# Antibody variants against a clostridial nucleotidyl transferase domain protein

The target is a polymerase nucleotidyl transferase domain-containing protein from Clostridia: MNVNEVIEKAAALCRKYSAKEIILFGSRAKGTETERSDIDIAVSGVQDFGQLEEEIDALPTLYTVDLVNIDTCGNQLLKEDIEKYGRKI

The starting binder is an antibody Fv: VH: QVQLQQSGPRLVRPSQTLSLTCAISGDSVSKVLVAWSWIRQSPSRGLEWLGRTIYLSRWGNEYAVSVKSRITVNPDTSRNQFTLQLNSVTPEDTALYYCARIGLYKPKEGGHYWGQGTLVTVSS VL: QSALTQPASVSGSPGQSITISCTGTSSDIGGQDWVTWYQQHPDKAPKVLLYYVSVRPSGVSSRFSGSKSGNTASLTISGLQAEDQADYHCSSDAGSPTYVFGGGTKLTVL

In silico complex, binder last:
């Protein structure tokens, strides 16, 4: 799978778990990524975040998909980065 | 597997700059969602967080109030390491210094790795 | 004041359950879930037991569990064993610029 296919499948899994918002962030949202950059996704409103993480981990890809639950994130630098540079997907 | 290897002098004279290096293997210093941190431990103060460098959309640094006027933490992407500089040291800066990888969010593999520790003595 | 408050020491007998508290404020423990517990044996670096309040890393015994209520996080060790004798530290990442440790708790197994 190419990176866009991985992002699309990860977003579909997030919607399966009722995500209210699905936000691409990090280098790929900012356009500063390399081919090997992580795929960083933030979600809110997810039902059963633990199971969502398991299904994301099971995707047949070598890309690292980092999933952040915004509802339980306390780090202000991360929240500001998501707010400023995040892209809804 | 992530490993952190510390290096630097063990004896520093008062008023000088303490410089320590933490070399990273098994991960990148540019890993998103990770704080590359410095922590020290002494009998009188216990564990004390000093500061961290974080890469998200850009490099950001956060420092403990107690040292913020004297501390710099710098990433070095070319050598895959990060450094501590603590200026104007006094004997009260004598401590066991650790570098650590601490996740900003729940990492899949437990996420927290510590260096072996460096005992730094500040003395004449 | 600054640090999270832990009891200086606790003790228990083999087989008992014990709980170590870590009390902060609504700005740290009470306001977010970035709470970590560390075990430290003499002359060793701290080892993560729990992060994100209650998540155990791979290789950590299920005898260690965590929770929080209000401004207090708790580490519970069930089935106490001699090797559990160590120092225990809590920490909170309350956001920029505040990352703090508790004062530490010495656990003695009698």

The site includes a helical stretch of the target bearing Leu77, Leu78, Asp81 and Tyr85, the preceding loop from Thr72 to Asn75, and a strand carrying Asp66 and Val68. Target Phe25, Lys30 and Asp38 also contribute. Numbering is sequential along each chain, and antibody residues are labelled heavy or light.

All structures and outcomes here are computed rather than measured, with each effect read from a comparison of predicted interface scores. Each variant is made from, and judged against, the best design so far, called the template.

1. Changing heavy lysine 106 to alanine is predicted to be damaging. In the template this CDR-H3 lysine only grazes target Glu53, yet without it the antibody cannot be placed confidently on the target. Attraction between opposite charges may matter more than so light a contact suggests. The starting design remains the template.

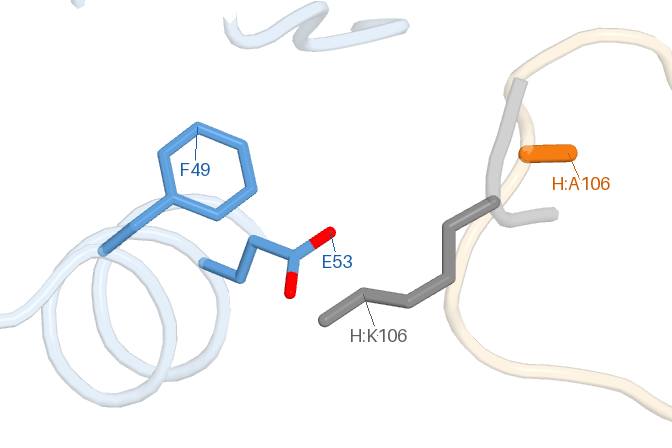
Heavy lysine 106 to alanine, overlaid on the template's pose near target Phe49 and Glu53, with the old side chain gray, the new one orange and target residues blue. The close-ups each come from a single predicted structure, whose polar contacts are dashed; the discussion ignores those that don't recur across predictions.

2. With heavy serine 57 to glycine and heavy lysine 106 to threonine, the modelled interface deteriorates. Heavy Ser57, in CDR-H2, makes backbone hydrogen bonds to target Lys30 and Asp81, bonds to that aspartate through its hydroxyl too, and rests against target Lys30 and Tyr85. The variant gives up both the hydroxyl and the charge near target Glu53. No reliable pose emerges, and the cost cannot be divided between the edits.

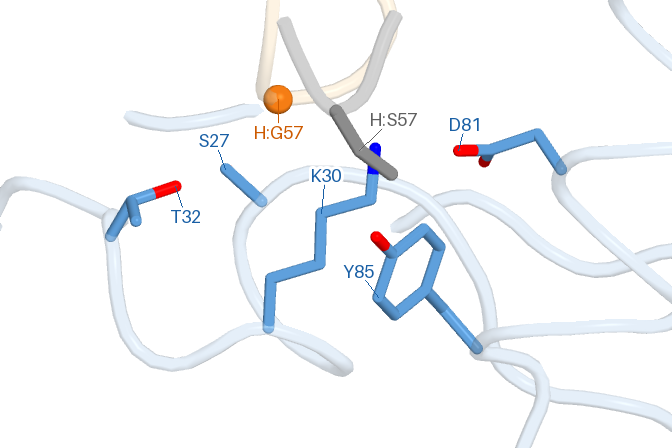
Heavy serine 57 to glycine, with target Lys30, Asp81 and Tyr85.

3. Heavy leucine 56 to glycine, together with light glutamine 32 to methionine, is predicted to be tolerated. The CDR-H2 leucine lies against target Leu77, Leu78 and Asp81, whereas glycine makes a backbone hydrogen bond to target Lys30. In CDR-L1, the glutamine's packing against target Gly74 becomes a faint methionine contact with target Thr72 and Gly74. Heavy Ser57 loses its contacts with target Lys30 and its side-chain bond to target Asp81, but heavy Ile54 meets target Leu77, heavy Arg58 pairs with target Glu80, and heavy Glu62 bonds to target Asn75. Gains and losses appear to cancel, and the template stays.

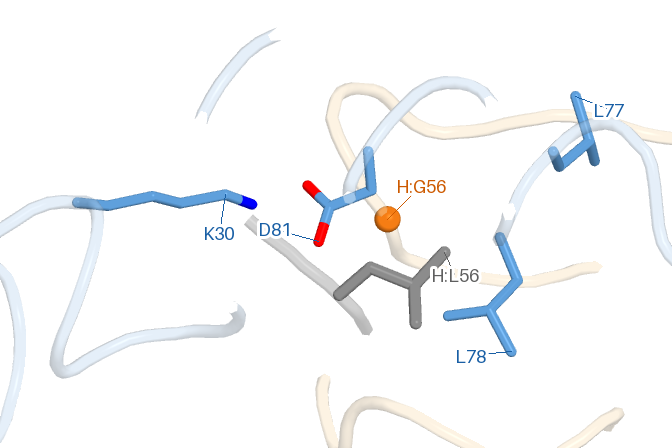
Heavy leucine 56 to glycine, with target Lys30, Leu77, Leu78 and Asp81.

4. Changing heavy lysine 108 to arginine leaves the score about level. The CDR-H3 lysine just brushes target Val65, while arginine forms a salt bridge with target Asp57. Heavy Glu62 gains a hydrogen bond to target Asn75 and heavy Tyr105 settles against target Asn75 and Leu78, but light Gln32 leaves target Gly74. A new salt bridge need not bring a net gain, and the edit is not kept.

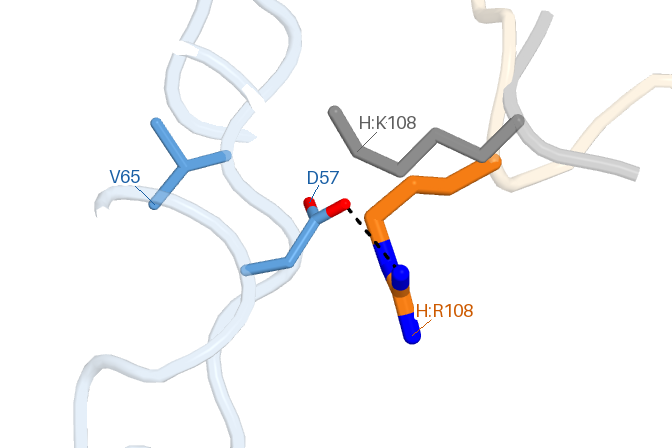
Heavy lysine 108 to arginine, with target Asp57 and Val65.

5. Heavy lysine 31 to alanine is predicted to weaken binding. This CDR-H1 lysine forms a salt bridge with target Asp38, in a loop. Alanine has neither the reach nor the charge to replace it, and the variant's docking is uncertain, which suggests that the ion pair helps to position the heavy chain.

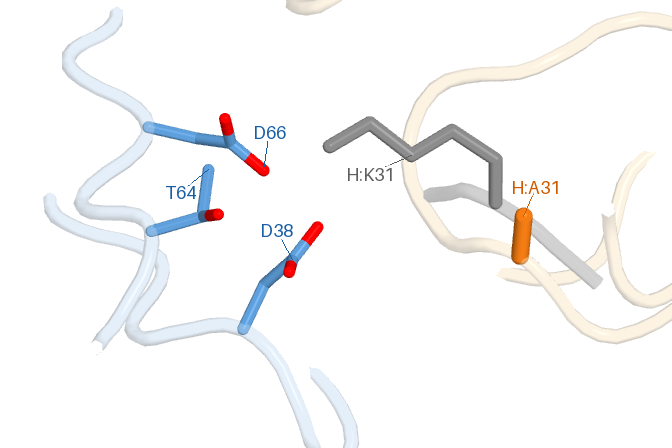
Heavy lysine 31 to alanine, with target Asp38, Thr64 and Asp66.

6. The variant carrying heavy serine 57 to methionine is inferior by the score. Serine fits closely among target Lys30, Asp81 and Tyr85, and methionine puts a long, nonpolar side chain in its place. Crowding and lost polar contact are both plausible causes, though there is no trustworthy pose in which to check them.

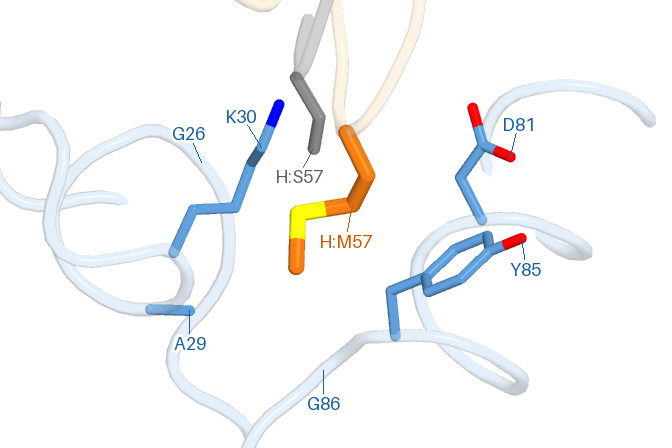
Heavy serine 57 to methionine, with target Ala29, Lys30, Asp81 and Tyr85.

7. Combining heavy serine 57 to alanine with heavy tyrosine 105 to arginine is predicted to be damaging. Alanine stays small but lacks the hydroxyl that bonds to target Asp81. In CDR-H3, arginine brings a charge to where tyrosine skims the hydrophobic target residues Leu67 and Val68. Either edit could be responsible, and the predicted complex is too uncertain to say more.

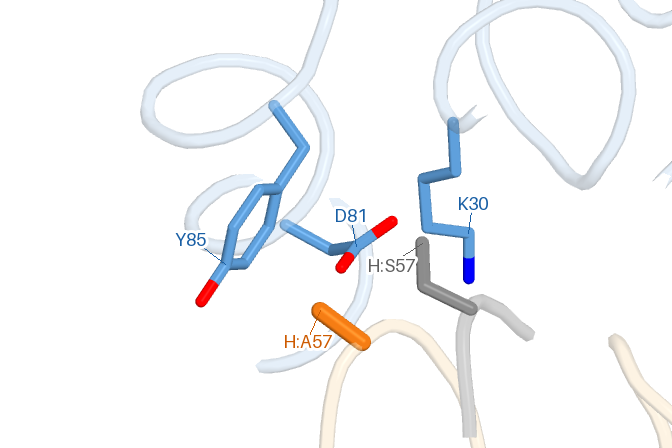
Heavy serine 57 to alanine, with target Lys30, Asp81 and Tyr85.

8. On changing heavy serine 57 to aspartate, the modelled interface deteriorates. Aspartate could in principle pair with target Lys30, but it also replaces a hydrogen-bond donor to target Asp81 with a second negative charge. Repulsion is a reasonable inference, although no dependable arrangement is predicted. Polarity alone does not seem sufficient here.

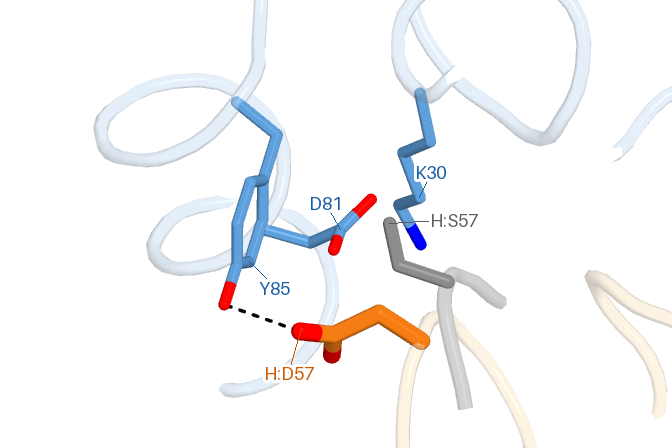
Heavy serine 57 to aspartate, with target Lys30, Asp81 and Tyr85.

9. Light serine 96 to leucine is predicted to weaken binding. This CDR-L3 serine makes only glancing contact with target Gln76 and Leu77. A leucine might be expected to pack against the latter, but the variant has no well-defined placement. The serine's sparse contacts do not explain the loss.

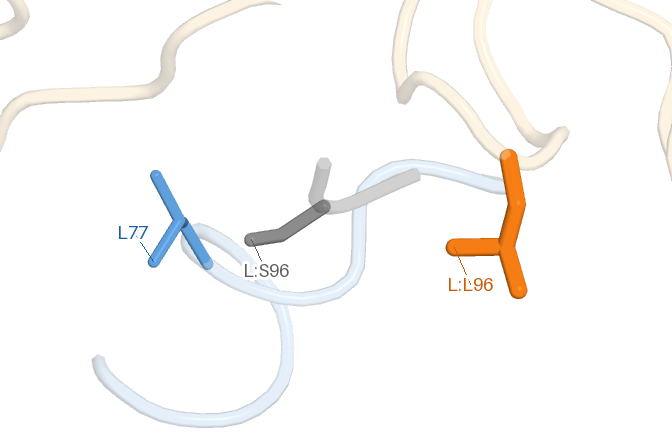
Light serine 96 to leucine, overlaid on the template's pose near target Leu77.

10. Heavy tyrosine 105 to valine with heavy lysine 106 to isoleucine is inferior by the score. The original pair lightly touches target Leu67, Val68 and Glu53, and the new contacts cannot be assigned reliably. Alanine, threonine and isoleucine at heavy position 106 have now all appeared in poorer variants, so the missing lysine is a likely contributor. The valine's own effect cannot be read from this pair.

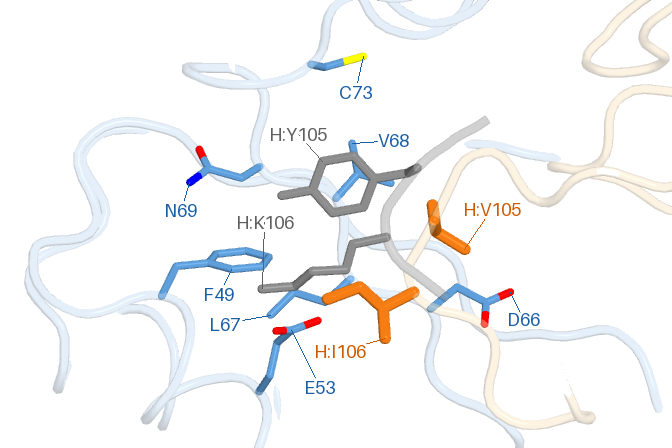
Heavy tyrosine 105 to valine and heavy lysine 106 to isoleucine, with target Phe49, Glu53, Leu67 and Val68.

11. With heavy glycine 103 to arginine and light glutamine 32 to phenylalanine, the modelled interface improves. The CDR-H3 glycine has no consistent target contact, whereas arginine reaches target Asp66 on the strand and forms a salt bridge. The light-chain glutamine meets only target Gly74, while the flat phenylalanine ring covers target Thr72, Cys73 and Gly74. Light Trp34 also gains packing against target Leu78. Both edits look chemically well matched, and neither can be credited alone. This variant becomes the template.

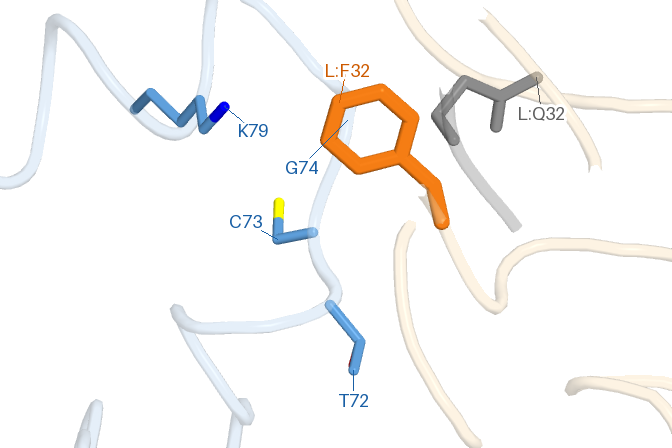
Light glutamine 32 to phenylalanine, with target Thr72, Cys73, Gly74 and Lys79.

12. Heavy serine 57 to phenylalanine, together with heavy arginine 58 to glycine, is predicted to be damaging. Heavy Arg58 sits near the like charge of target Lys84, so removing it might offer some relief. However, a bulky ring now replaces the serine beside target Lys30, Asp81 and Tyr85, and glycine may loosen CDR-H2. The model finds no convincing pose, and the two effects cannot be separated.

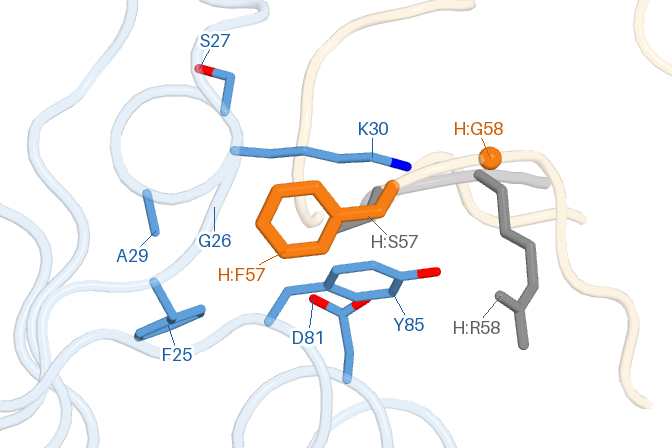
Heavy serine 57 to phenylalanine and heavy arginine 58 to glycine, with target Phe25, Lys30, Asp81 and Tyr85.

13. Heavy serine 57 to arginine with light tryptophan 34 to phenylalanine is far inferior by the score. Arginine could complement target Asp81, but it brings bulk and positive charge next to target Lys30. In CDR-L1, phenylalanine offers less surface than the tryptophan lying against target Cys73, Asn75 and Leu78. The new geometry is unresolved. Earlier variants cast suspicion on the serine edit, though both may contribute to so large a drop.

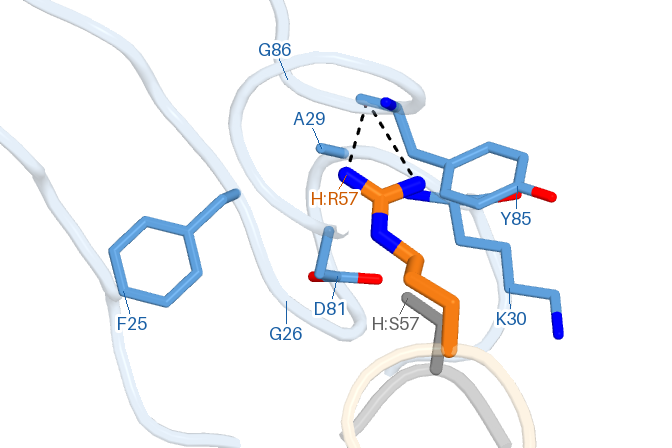
Heavy serine 57 to arginine, with target Phe25, Lys30, Asp81 and Tyr85.

14. Changing light tryptophan 34 to aspartate is predicted to be tolerated. The ring's contacts with target Cys73, Asn75 and Leu78 disappear, and aspartate finds no lasting partner. Light Asp33 and light Tyr52 lose packing against target Thr72 and Phe49, respectively, while heavy Tyr105 trades contact with target Asp66 for a hydrogen bond to the backbone of target Asn69. The tryptophan seems less important than its size implies, but with no gain the template is unchanged.

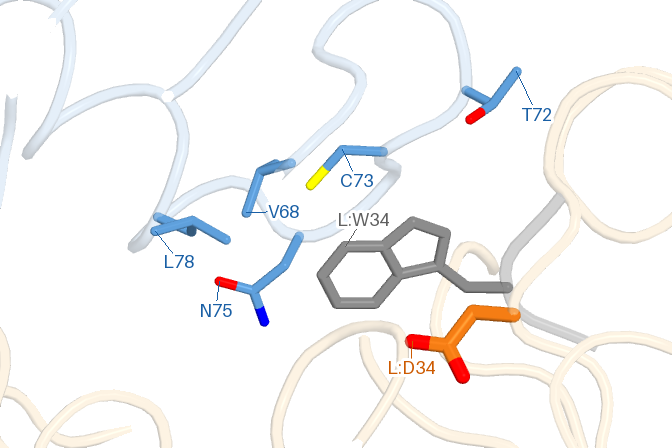
Light tryptophan 34 to aspartate, with target Cys73, Asn75 and Leu78.

15. Light tryptophan 34 to aspartate, together with light proline 97 to glycine, is predicted to be advantageous. In place of the tryptophan's packing, aspartate now accepts a hydrogen bond from the backbone of target Gly74. The CDR-L3 proline has no regular contact, and glycine only brushes target Gln76. Heavy Leu104 gains target Leu78, heavy Tyr105 shifts from target Asp66 to target Phe49 and the backbone of target Asn69, and light Gly95 loses its backbone bond to target Gly74. Since the aspartate alone is neutral, the glycine appears to tip the balance in its company, perhaps by letting the loops settle differently. Both edits enter the template.

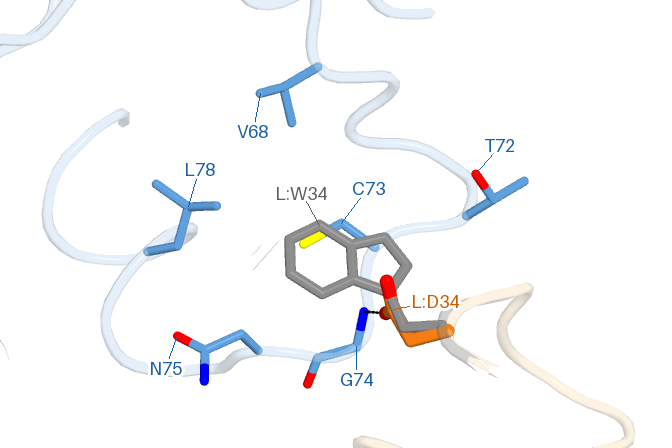
Light tryptophan 34 to aspartate, with target Cys73, Gly74, Asn75 and Leu78.

16. With heavy isoleucine 54 to phenylalanine and heavy tyrosine 105 to valine, the modelled interface deteriorates. The CDR-H2 isoleucine skims target Asn75 and Leu77, and phenylalanine sits more firmly on that leucine. The tyrosine spans target Phe49, Leu67, Val68 and Asn69, bonding to the last one's backbone, whereas valine keeps only target Val68. Heavy Leu33 gains target Asp40, but heavy Leu104 leaves target Asn75 and Leu78, and light Asp33 loses its backbone bond to target Thr72. These wider losses may matter, though this variant alone cannot assign them to either edit.

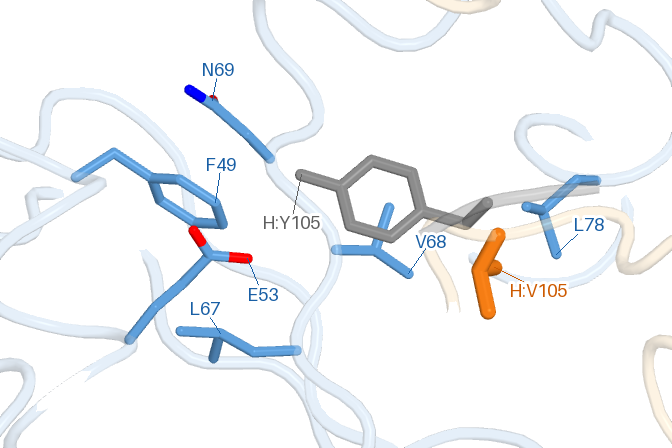
Heavy tyrosine 105 to valine, with target Phe49, Leu67, Val68 and Asn69.

17. Light aspartate 93 to serine is predicted to weaken binding. The CDR-L3 aspartate rests against target Asn75, and the shorter serine holds no stable contact. Packing is also lost between heavy Leu104 and target Leu78, heavy Tyr105 and target Phe49, and light Phe32 and target Thr72. The aspartate probably helps to seat both chains around the target loop, and it stays in the template.

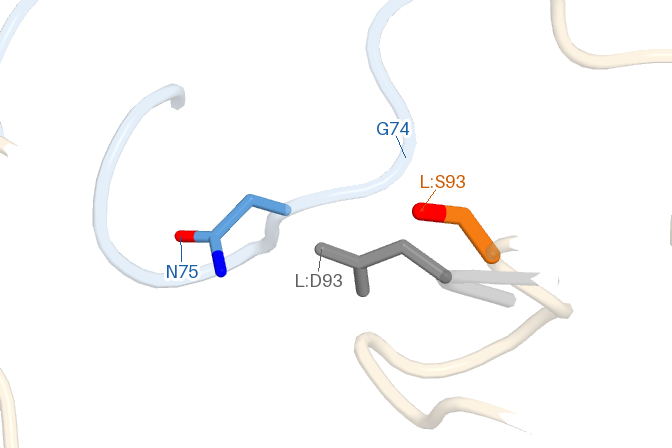
Light aspartate 93 to serine, with target Gly74 and Asn75.

18. The variant carrying heavy tyrosine 105 to valine is superior by the score. Valine gives up the tyrosine's contacts with target Phe49, Leu67, Val68 and Asn69 and lies against target Asp66, while light Gly95 regains its backbone hydrogen bond with target Gly74. A compact side chain may let the rest of the interface seat better. The same edit accompanies heavy Phe54 on the same template in variant 16, which points to that phenylalanine as the liability there. The valine is carried forward.

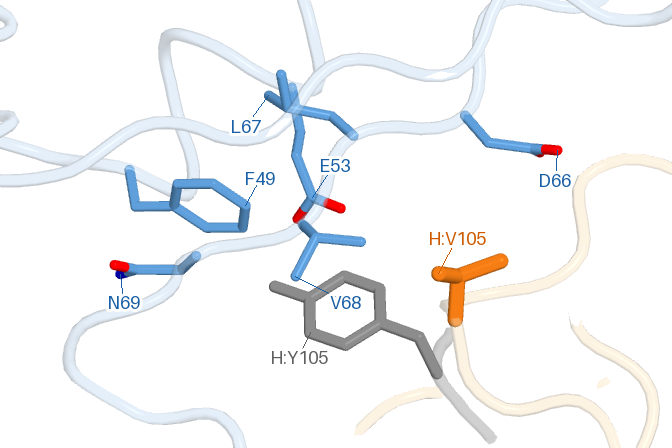
Heavy tyrosine 105 to valine, with target Phe49, Asp66, Leu67, Val68 and Asn69.

The best design overall is variant 18: VH: QVQLQQSGPRLVRPSQTLSLTCAISGDSVSKVLVAWSWIRQSPSRGLEWLGRTIYLSRWGNEYAVSVKSRITVNPDTSRNQFTLQLNSVTPEDTALYYCARIRLVKPKEGGHYWGQGTLVTVSS VL: QSALTQPASVSGSPGQSITISCTGTSSDIGGFDDVTWYQQHPDKAPKVLLYYVSVRPSGVSSRFSGSKSGNTASLTISGLQAEDQADYHCSSDAGSGTYVFGGGTKLTVL

It differs from the start in carrying heavy Arg103 and Val105 and light Phe32, Asp34 and Gly97. It is far superior to the start by the score, although its predicted interface is only moderately confident.

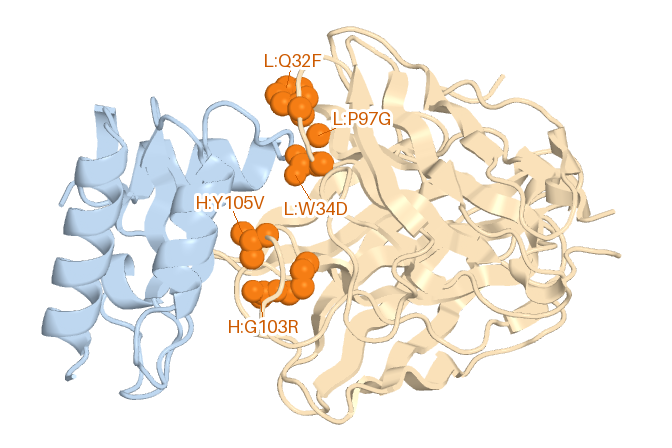
The whole final complex, with the target pale blue, the binder pale orange and side chains that differ from the start as orange spheres.

Against this target, the predictions favor long, positive heavy-chain side chains facing the acidic residues. Heavy Lys31 pairs with target Asp38, heavy Arg103 with target Asp66, and heavy Lys108, where arginine is tolerated, with target Asp57, while heavy Lys106 lies against target Glu53. Heavy Leu33, Leu56 and Leu104 supply hydrophobic packing around target Leu78, although the loss of heavy Leu56 can be offset. Small, hydroxyl-bearing serine is preferred at heavy position 57, among target Lys30, Asp81 and Tyr85, and compact valine suits heavy position 105 in the final setting.

On the light chain, the predictions favor a close fit to the target loop from Thr72 to Asn75. That means an aromatic ring at light position 32, aspartate at light position 93 for target Asn75, and backbone hydrogen bonds from light Asp33 and Gly95. Light Asp34 bonds to target Gly74 when accompanied by the flexible light Gly97. The predictions argue against removing the charge at heavy position 31 or 106, replacing heavy Ser57, shortening light Asp93, or putting leucine at light position 96 or phenylalanine at heavy position 54.